Designing an antibody Fv against a Poribacteria DUF503 protein

The target, a DUF503 domain-containing protein from Poribacteria bacterium: MRIGICTLYLTISDSQSLKEKRQVLKSLKDQIRNKFNVSIAEVEGQNHRRQAKLGIACIDNDTQNANRVLSKVVSFVEQFRLAEMVNYEIEII

The starting Fv: VH: EVQLVESGGGLVQPGGSLRLSCATSGFTFGKYWLSWVRQAPGKGLVWIGEVDRSGSLINYTPSLKDQFTISRDNAKNTLYLQMNSLRAEDTAVYYCTRVVLRIDGAIIFYIDYWGQGTLVTVSS VL: DIQMTQSPSSLSASVGDRVTITCRASQDIGGNLNWYQQKPGKAPKLLIYYTDSLESGVPSRFSGSGSGTDFTFTISSLQPEDIATYYCQQVLRKSSTFGQGTKLEIK

Structure prediction before any mutation:
């Protein structure tokens, strides 16, 4: 059993308020949960108007499967229209 | 009244460059996303790309991003399209569009106004 | 890259007919689909946004429905002024795409 951990560093540059940023992030998190079998939460930047850090976790049989799932999540987020991915990190434990 | 007026189209040689402008009036320019859409004669609509309210986030159709550059000047209420290395298949009417972004339970994007278009012809 | 396929590519119908055009997305786009009308020689015009929301000033005979990958555009009673090409557009991803269009003619 392996645990995959993905950290996403995002900029929501078009956001004009914290309310608007929260709505954007809620939509992104809901889309990820609907498409992938993962846990997701905002882990930092809740009070920052333009920046967000999302934590994502999955459980899988082996390292290759966990990495494949998280890589697909990263690709999905790269296509999300209202955010720019500044960086990401994947760790399998 | 909302107006989007494209200019700068015309005849250009293959391999050439052309810069299109879209002058806008009748609305608060900085509150809207903007986009470019083209249509080859007798063909369908092709989305080129878009720019956010400040000009900082720009998205492109992937096959066009190395050839086209979108920018906006909020002080002049003007949208631009820089086109490089033009080919015959780039011959089209180019439309400037106003894009509404609404965030209310869902993220909603749509084009609510189109310009009249400007014709770009790429021919020897 | 999300492909949008409209059906049919063209159709003819009589005034008063119910007209249905479909749009299929290559992947789930939720409700992120718009419909545009383009009359000959003119720029396109928005009719419907976010699947089923009617733009201001658009006649009520136009409607939209669907979700996910399958979407329908309906004219409940065709009028002569509805001669146009109709396009769907997905707006979910960074690269938006249009359907190939459906040309509507009056018999």
């Amino acid at each position: 059993m392996r645990i995959g951990i993905c950290t996403l560093y995002l900029t929501i540059s078009d956001s004009q308020s914290l309310k608007e940023k929260r709505q954007v992030l809620k939509s992104l998190k809901d889309q990820i949960r609907n498409k992938f079998n993962v846990s997701i939460a905002e882990v930092e930047g809740q009070n920052h108007r333009r920046q967000a850090k999302l934590g994502i976790a999955c459980i899988d049989n082996d390292t290759q499967n966990a990495n494949r799932v998280l890589s697909k999540v990263v690709s999905f987020v790269e296509q999300f229209r209202l955010a720019e991915m500044v960086n990401y990190e994947i760790e399998i434990i | 009244e909302v107006q989007l007026v494209e200019s700068g189209g015309g005849l250009v040689q293959p391999g050439g460059s052309l810069r299109l402008s879209c002058a806008t009036s009748g609305f608060t320019f900085g509150k809207y996303w903007l986009s470019w859409v083209r249509q080859a004669p007798g063909k369908g609509l092709v989305w080129i790309g878009e720019v956010d309210r400040s000009g900082s986030l720009i998205n492109y159709t992937p096959s066009l991003k190395d050839q086209f550059t979108i920018s906006r000047d909020n002080a002049k209420n003007t949208l631009y399209l820089q086109m490089n290395s033009l080919r015959a298949e780039d011959t089209a009417v180019y439309y400037c569009t106003r894009v509404v972004l609404r965030i209310d339970g869902a993220i909603i994007f749509y084009i609510d106004y189109w310009g009249q278009g400007t014709l770009v012809t790429v021919s020897s | 890259d999300i492909q949008m396929t409209q059906s049919p590519s063209s159709l003819s119908a009589s005034v008063g007919d119910r007209v249905t055009i479909t749009c299929r997305a290559s992947q789930d786009i939720g409700g992120n689909l718009n419909w545009y009308q383009q009359k000959p020689g003119k720029a396109p015009k928005l009719l419907i946004y976010y699947t089923d929301s009617l733009e201001s000033g658009v006649p009520s005979r136009f409607s939209g429905s669907g979700s996910g990958t399958d979407f329908t555009f309906t004219i409940s009673s065709l009028q002569p002024e509805d001669i146009a090409t109709y396009y769907c557009q997905q707006v979910l991803r960074k690269s938006s795409t249009f359907g190939q269009g459906t040309k509507l003619e009056i018999k």

The site includes the target's loop residues Ser13, Asp14 and Gln16, a helical face from Glu20 to Gln31, and a stretch running from helical Phe76, Glu78 and Gln79 through the Phe80–Ala83 loop to Glu84 on a strand.

Binder residues are labelled VH or VL, and unlabelled residues belong to the target. Numbering is sequential along each chain. All structures and outcomes here come from computation, not experiment. Each candidate is made from, and compared with, the best design so far, called the incumbent.

1. Problem: Estimate whether VL Leu92→Phe with VL Arg93→Gly improves, impairs or maintains binding. Solution: It likely maintains predicted binding. VL Leu92 only grazes Gln31 and Arg81, whereas the phenylalanine rests against Phe76. Meanwhile, glycine gives up the arginine's packing against Gln79. A gain and a loss may cancel, and the starting design remains the incumbent.

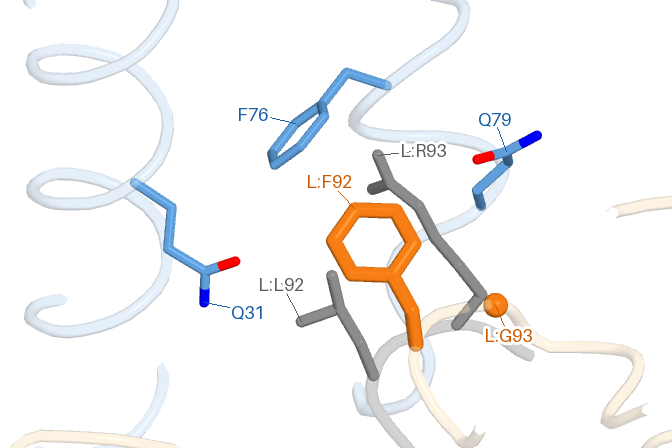
VL Leu92→Phe and VL Arg93→Gly beside Gln31, Phe76 and Gln79, with old side chains gray, new ones orange and target residues blue. In every panel, a dashed line is a polar contact in that particular model; the discussion ignores those that don't recur across predictions.

2. Problem: Is the effect of VL Arg93→Trp with VL Lys94→Gln on affinity positive, negative or null? Solution: Strongly negative, by prediction. In the incumbent, VL Arg93 lies against Gln79, while VL Lys94 hydrogen-bonds to the backbones of Glu78, Gln79 and Ala83. The candidate cannot be placed reliably on the target, so its contacts are unknown. Either the lost lysine or the bulky tryptophan could be responsible.

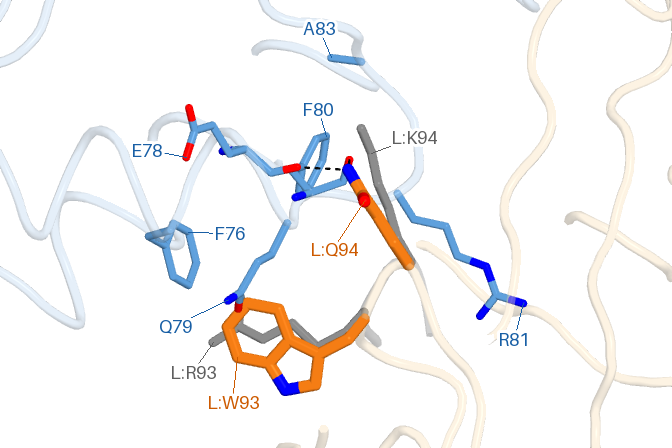
VL Arg93→Trp and VL Lys94→Gln with Glu78, Gln79, Phe80 and Ala83.

3. Problem: Describe the binding consequence of VH Phe29→Ser with VH Ile103→Leu. Solution: Improvement, as modelled. VH Leu103 keeps the isoleucine's contact with Gln23, reaches Val24 and hydrogen-bonds to Gln23 through its backbone. Leucine's shape may suit this helix better. VH position 29 has no lasting target contact either way, but neighbouring VH Gly30 gains a backbone hydrogen bond to Gln16, so either swap may contribute. Both enter the incumbent.

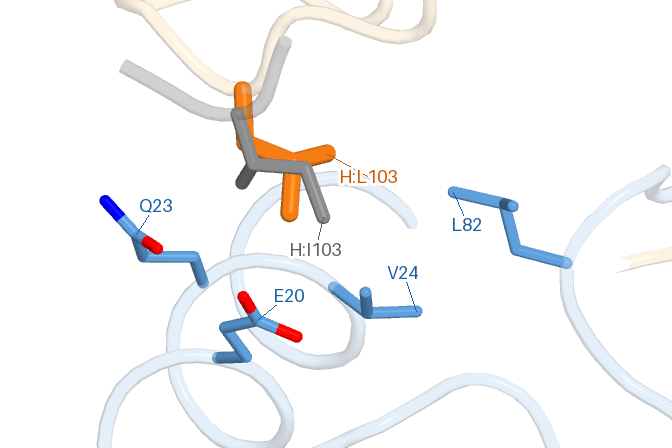
VH Ile103→Leu with Glu20, Gln23, Val24 and Leu82.

4. Problem: Does VH Ile107→Asn with VL Arg93→Asn improve complementarity at the interface? Solution: No, predicted binding is about unchanged. VH Asn107 still touches Leu82 but trades packing against Ser27 and Phe80 for a hydrogen bond to Ser27. VL Asn93 only skims Gln79 and Arg81, and VH Leu103 loses its bond to Gln23. The new polar contact may offset these losses. Neither swap is kept.

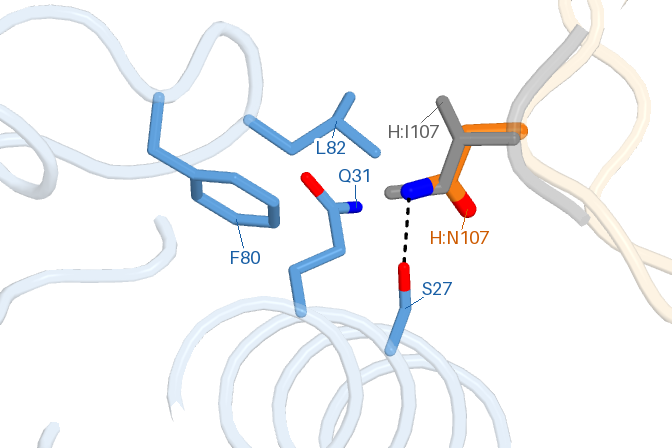
VH Ile107→Asn with Ser27, Gln31, Phe80 and Leu82.

5. Problem: Is the candidate with VH Asp52→Asn and VH Arg53→Lys a stronger or weaker binder than the incumbent? Solution: Weaker, as computed. Asparagine replaces a like-charge approach to Asp14 with a hydrogen bond, which looks favorable. Lysine, however, loses the arginine's salt bridges to Asp14 and Glu20 and its contact with Gln16. Positive charge alone may not substitute for arginine's broad, hydrogen-bonding guanidinium group.

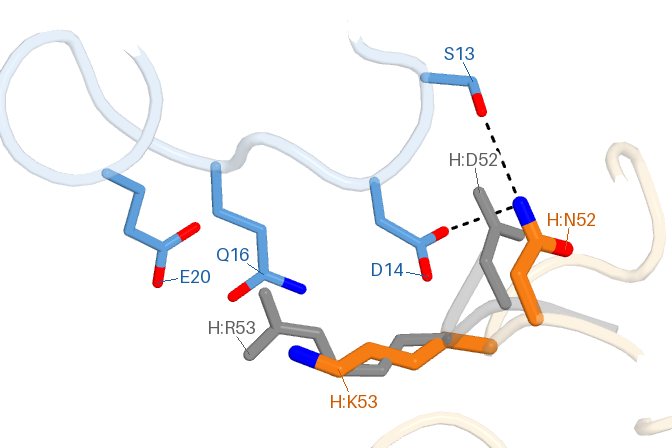
VH Asp52→Asn and VH Arg53→Lys with Asp14, Gln16 and Glu20.

6. Problem: Estimate whether VH Ser54→Ile with VH Leu57→Val improves, impairs or maintains binding. Solution: It is expected to maintain it. VH Ile54, like the serine, sits at the fringe, just brushing Ser13, Asp14 and Arg50. VH Val57 meets Glu84 where the leucine meets Leu82. Little surface seems to be gained or lost, and the incumbent stands.

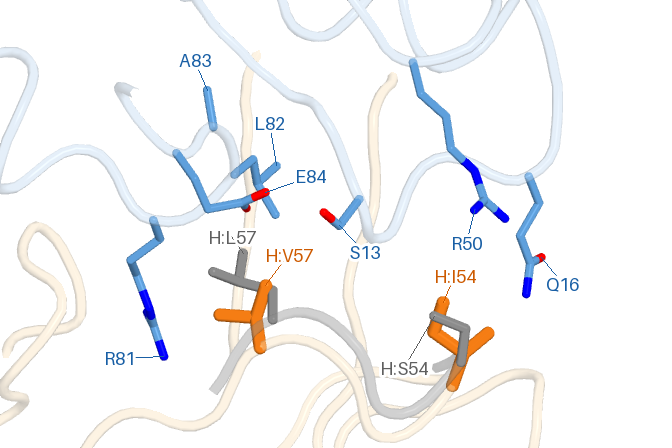
VH Ser54→Ile and VH Leu57→Val with Ser13, Arg50, Leu82 and Glu84.

7. Problem: Is the effect of VH Asp52→Glu with VH Leu57→Ile on affinity positive, negative or null? Solution: The predicted effect is negative. Glutamate keeps a negative charge beside Asp14, isoleucine contacts Ser13 instead of Leu82, and VH Arg53 stops packing against Asp14. Since valine seems tolerated at VH position 57, the longer acid disturbing its neighbour is a plausible cause, though it is not tested alone.

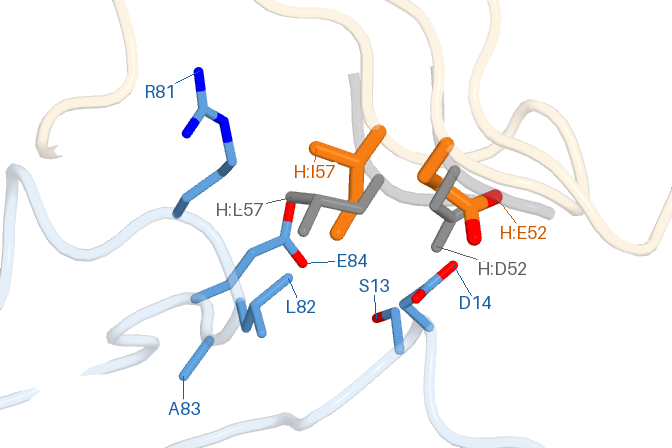
VH Asp52→Glu and VH Leu57→Ile with Ser13, Asp14 and Leu82.

8. Problem: Describe the binding consequence of VH Arg53→Glu with VL Arg93→Leu. Solution: Decline, by prediction. Charge reversal removes the salt bridges to Asp14 and Glu20, and VH Trp33 also lets go of Asp14. VL Leu93 makes only glancing contact with Gln79 and Arg81. New hydrogen bonds from VH Ser54 to Asp14 and VH Ser56 to Arg50 apparently cannot make up for an acid facing an acidic patch.

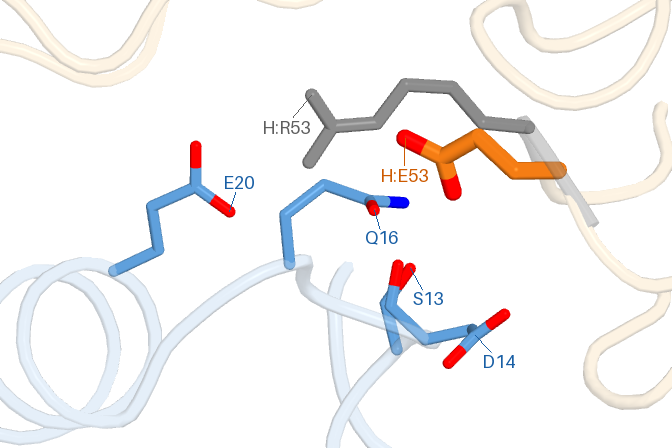
VH Arg53→Glu with Ser13, Asp14, Gln16 and Glu20.

9. Problem: Does VH Arg53→Ala with VH Leu103→Phe improve complementarity at the interface? Solution: No, modelled binding worsens. Alanine retains none of the arginine's contacts, and VH Trp33 again loses Asp14. VH Phe103 spreads across Glu20, Gln23 and Val24 but lacks the backbone bond to Gln23. Lysine, glutamate and alanine at VH position 53 all accompany declines, which points to the missing arginine.

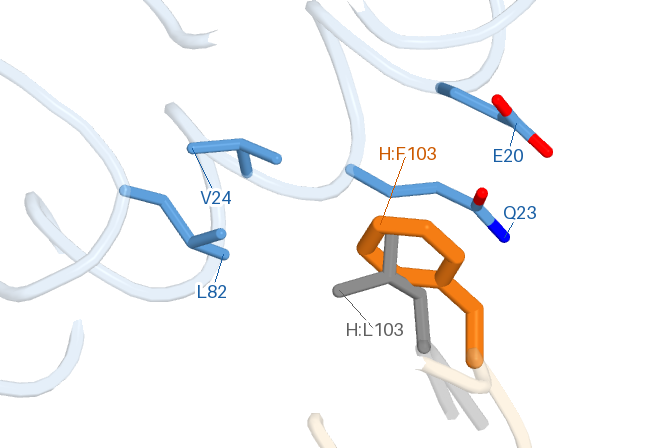
VH Leu103→Phe with Glu20, Gln23 and Val24.

10. Problem: Is the candidate with VH Gly30→Ser and VH Leu101→Asn a stronger or weaker binder than the incumbent? Solution: It is predicted to be weaker. Serine loses the glycine's backbone bond to Gln16. VH Leu101 sits against Leu82, while asparagine scarcely reaches it or Asp14. A polar amide probably covers this hydrophobic spot poorly, although either swap could carry the cost.

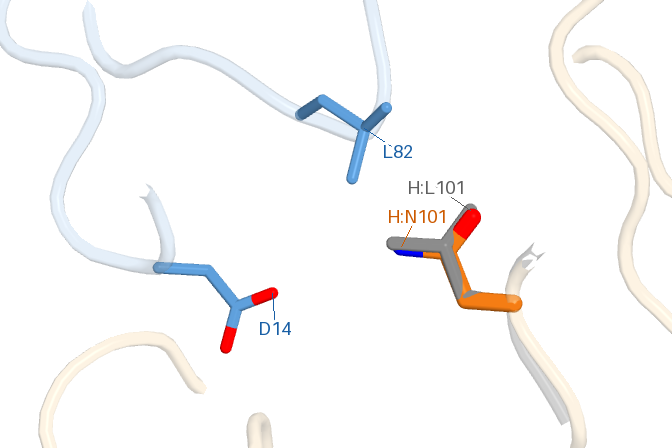
VH Leu101→Asn with Asp14 and Leu82.

11. Problem: Estimate whether VH Leu101→Gln with VH Phe109→Tyr improves, impairs or maintains binding. Solution: It likely impairs modelled binding. Glutamine still contacts Leu82, while tyrosine keeps Arg81 but loses Leu82. The backbone bonds from VH Gly30 to Gln16 and VH Leu103 to Gln23 disappear, as does VL Lys94's packing against Phe80. Both swaps add polarity around Leu82, which may favor nonpolar neighbours.

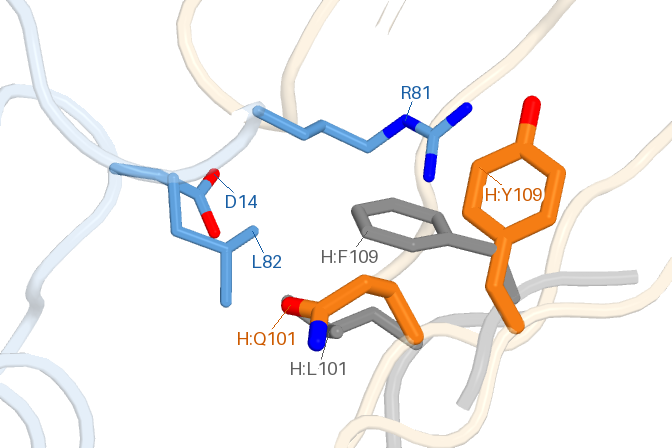
VH Leu101→Gln and VH Phe109→Tyr with Asp14, Arg81 and Leu82.

12. Problem: Is the effect of VH Phe109→Met with VL Arg93→Thr on affinity positive, negative or null? Solution: Positive, as computed. Methionine lies against Arg81 without the phenylalanine's Leu82 contact, threonine preserves packing against Gln79, and VH Gly30 loses its bond to Gln16. These contacts do not explain the gain. Flexible methionine or compact, uncharged threonine may simply fit more comfortably. Both swaps enter the incumbent.

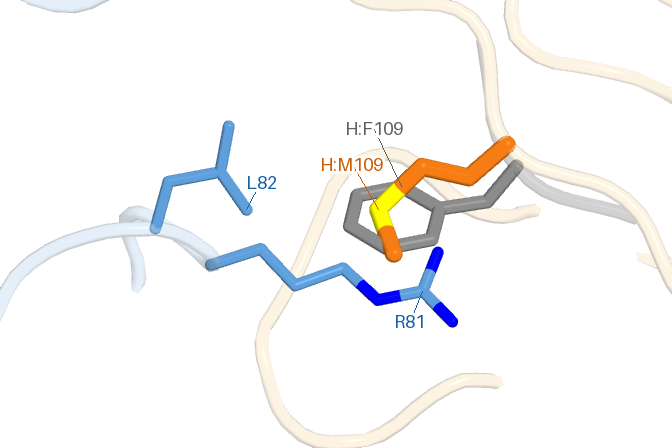
VH Phe109→Met with Arg81 and Leu82.

13. Problem: Describe the binding consequence of VH Glu50→Thr with VL Thr93→His. Solution: Decline, and the predicted drop is large. VH Glu50 forms a salt bridge with Arg81 that short, neutral threonine cannot replace. Histidine maintains the Gln79 contact, although adjacent VL Lys94 loses its bond to the Ala83 backbone. The broken salt bridge is the likelier cause.

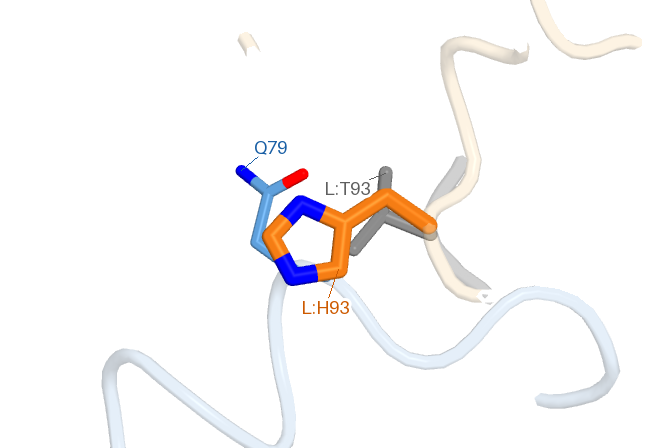
VL Thr93→His with Gln79.

14. Problem: Does VL Val91→Glu with VL Lys94→Glu improve complementarity at the interface? Solution: No, predicted binding worsens greatly. VL Glu91 keeps the valine's contacts with Arg81 and even adds a salt bridge. VL Glu94 holds on to Gln79 but loses Phe80 and the bond to the Ala83 backbone. Unlike lysine, a carboxylate cannot donate hydrogen bonds to backbone carbonyls, which may explain the drop. Burying a charge at VL position 91 could also be costly.

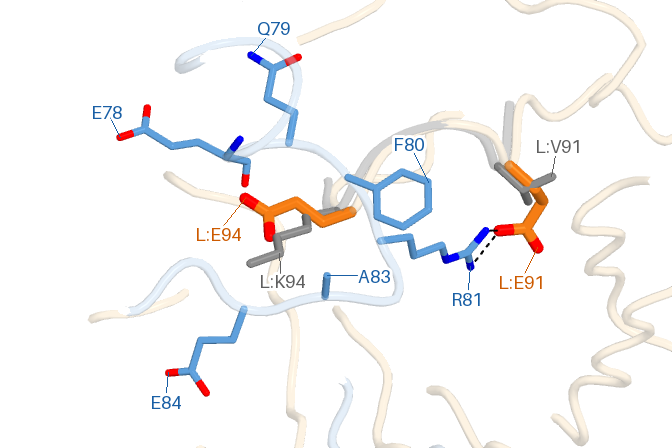
VL Val91→Glu and VL Lys94→Glu with Gln79, Phe80, Arg81 and Ala83.

15. Problem: Is the candidate with VH Ser54→Gly and VH Asn59→Thr a stronger or weaker binder than the incumbent? Solution: Neither, as it is predicted to be about on par. Glycine exchanges a faint contact with Ser13 for one with Asp14. Threonine loses the asparagine's hydrogen bond to the Arg81 backbone, while VH Gly30 regains its bond to Gln16. Small effects may balance, and the incumbent stays.

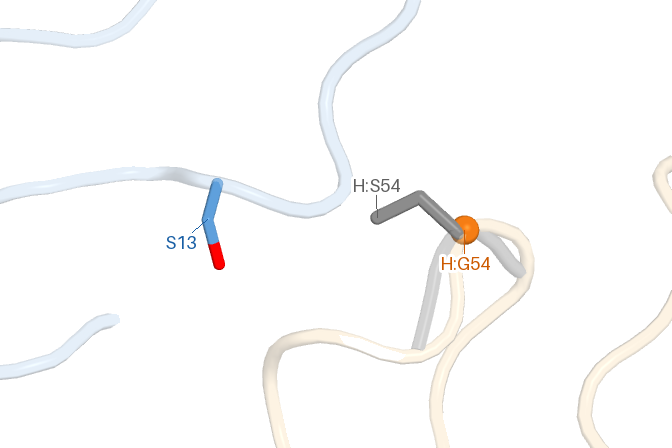
VH Ser54→Gly with Ser13.

16. Problem: Estimate whether VL Val91→Thr with VL Thr93→Gly improves, impairs or maintains binding. Solution: It is expected to impair it. VL Thr91 retains the backbone bond to Arg81 but not the valine's packing. Glycine leaves Gln79 almost untouched, and VL Lys94 loses Phe80. The loop seems to need close side-chain contact as well as hydrogen bonds.

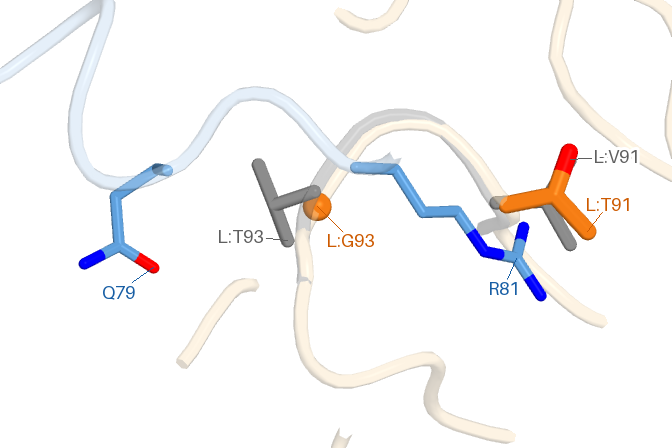
VL Val91→Thr and VL Thr93→Gly with Gln79 and Arg81.

17. Problem: Is the effect of VH Ser54→Gly with VL Leu92→Phe on affinity positive, negative or null? Solution: The modelled effect is positive. VL Leu92 merely skirts Gln31, Gln79 and Arg81, whereas phenylalanine settles against aromatic Phe76. VH position 54 stays peripheral. The ring contact is the clearest explanation, but neither swap is isolated. Their earlier partners, VL Arg93→Gly and VH Asn59→Thr, each remove a contact and may mask a benefit. Both present swaps enter the incumbent.

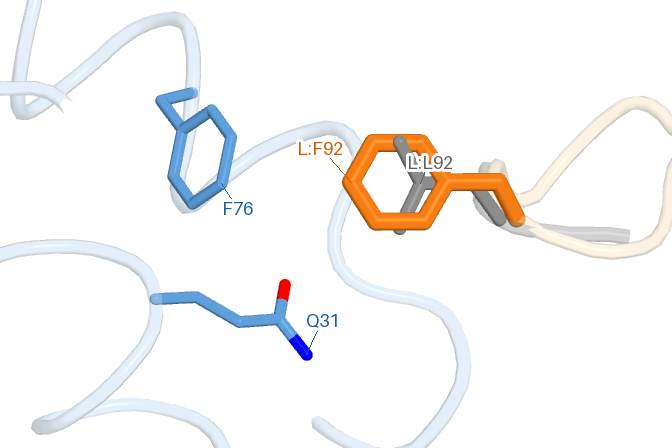
VL Leu92→Phe with Gln31 and Phe76.

18. Problem: Describe the binding consequence of VH Asp52→Thr with VL Phe92→Met. Solution: Decline, as computed. Threonine touches Asp14 without the like charge, and methionine still meets Phe76. However, VH Leu57 loses Leu82, VH Asn59 loses its bond to Arg81, and VL Val91 no longer packs against Arg81. Despite a new bond from VH Ser56 to Ser13, either swap may loosen the wider interface.

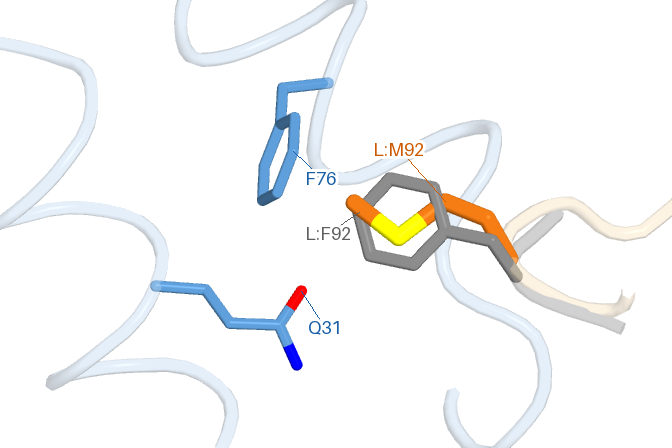
VL Phe92→Met with Gln31 and Phe76.

The best design is candidate 17, which has a confidently modelled interface and is predicted to bind far better than the start. It carries VH Phe29→Ser, VH Ser54→Gly, VH Ile103→Leu, VH Phe109→Met, VL Leu92→Phe and VL Arg93→Thr.

Its sequence: VH: EVQLVESGGGLVQPGGSLRLSCATSGFTSGKYWLSWVRQAPGKGLVWIGEVDRGGSLINYTPSLKDQFTISRDNAKNTLYLQMNSLRAEDTAVYYCTRVVLRLDGAIIMYIDYWGQGTLVTVSS VL: DIQMTQSPSSLSASVGDRVTITCRASQDIGGNLNWYQQKPGKAPKLLIYYTDSLESGVPSRFSGSGSGTDFTFTISSLQPEDIATYYCQQVFTKSSTFGQGTKLEIK

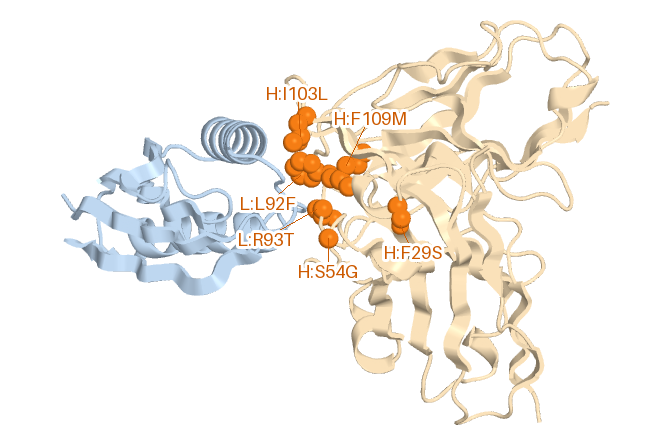
The whole final complex, with the target pale blue, the binder pale orange and side chains that differ from the start as orange spheres.

What this target wants must be inferred from paired swaps. The predictions favor charged partners at specific points: VH Glu50 for Arg81, VH Arg53 for Asp14 and Glu20, and VL Lys94 for the backbone around Glu78 and Ala83. VH Trp33, never varied, contacts both Asp14 and Leu82.

Around these anchors, they favor mostly nonpolar packing: VH Leu101 on Leu82, VH Leu103 on Gln23 and Val24, VH Met109 and VL Val91 along Arg81, and aromatic VL Phe92 on Phe76, with compact VL Thr93 against Gln79. VH positions 54, 57, 59 and 107 appear more tolerant.

The predictions disfavor replacing the charged anchors or putting polar side chains at VH position 101 or VL position 91. They also favor keeping VH Asp52 despite its closeness to Asp14, since every candidate that replaces it fares worse.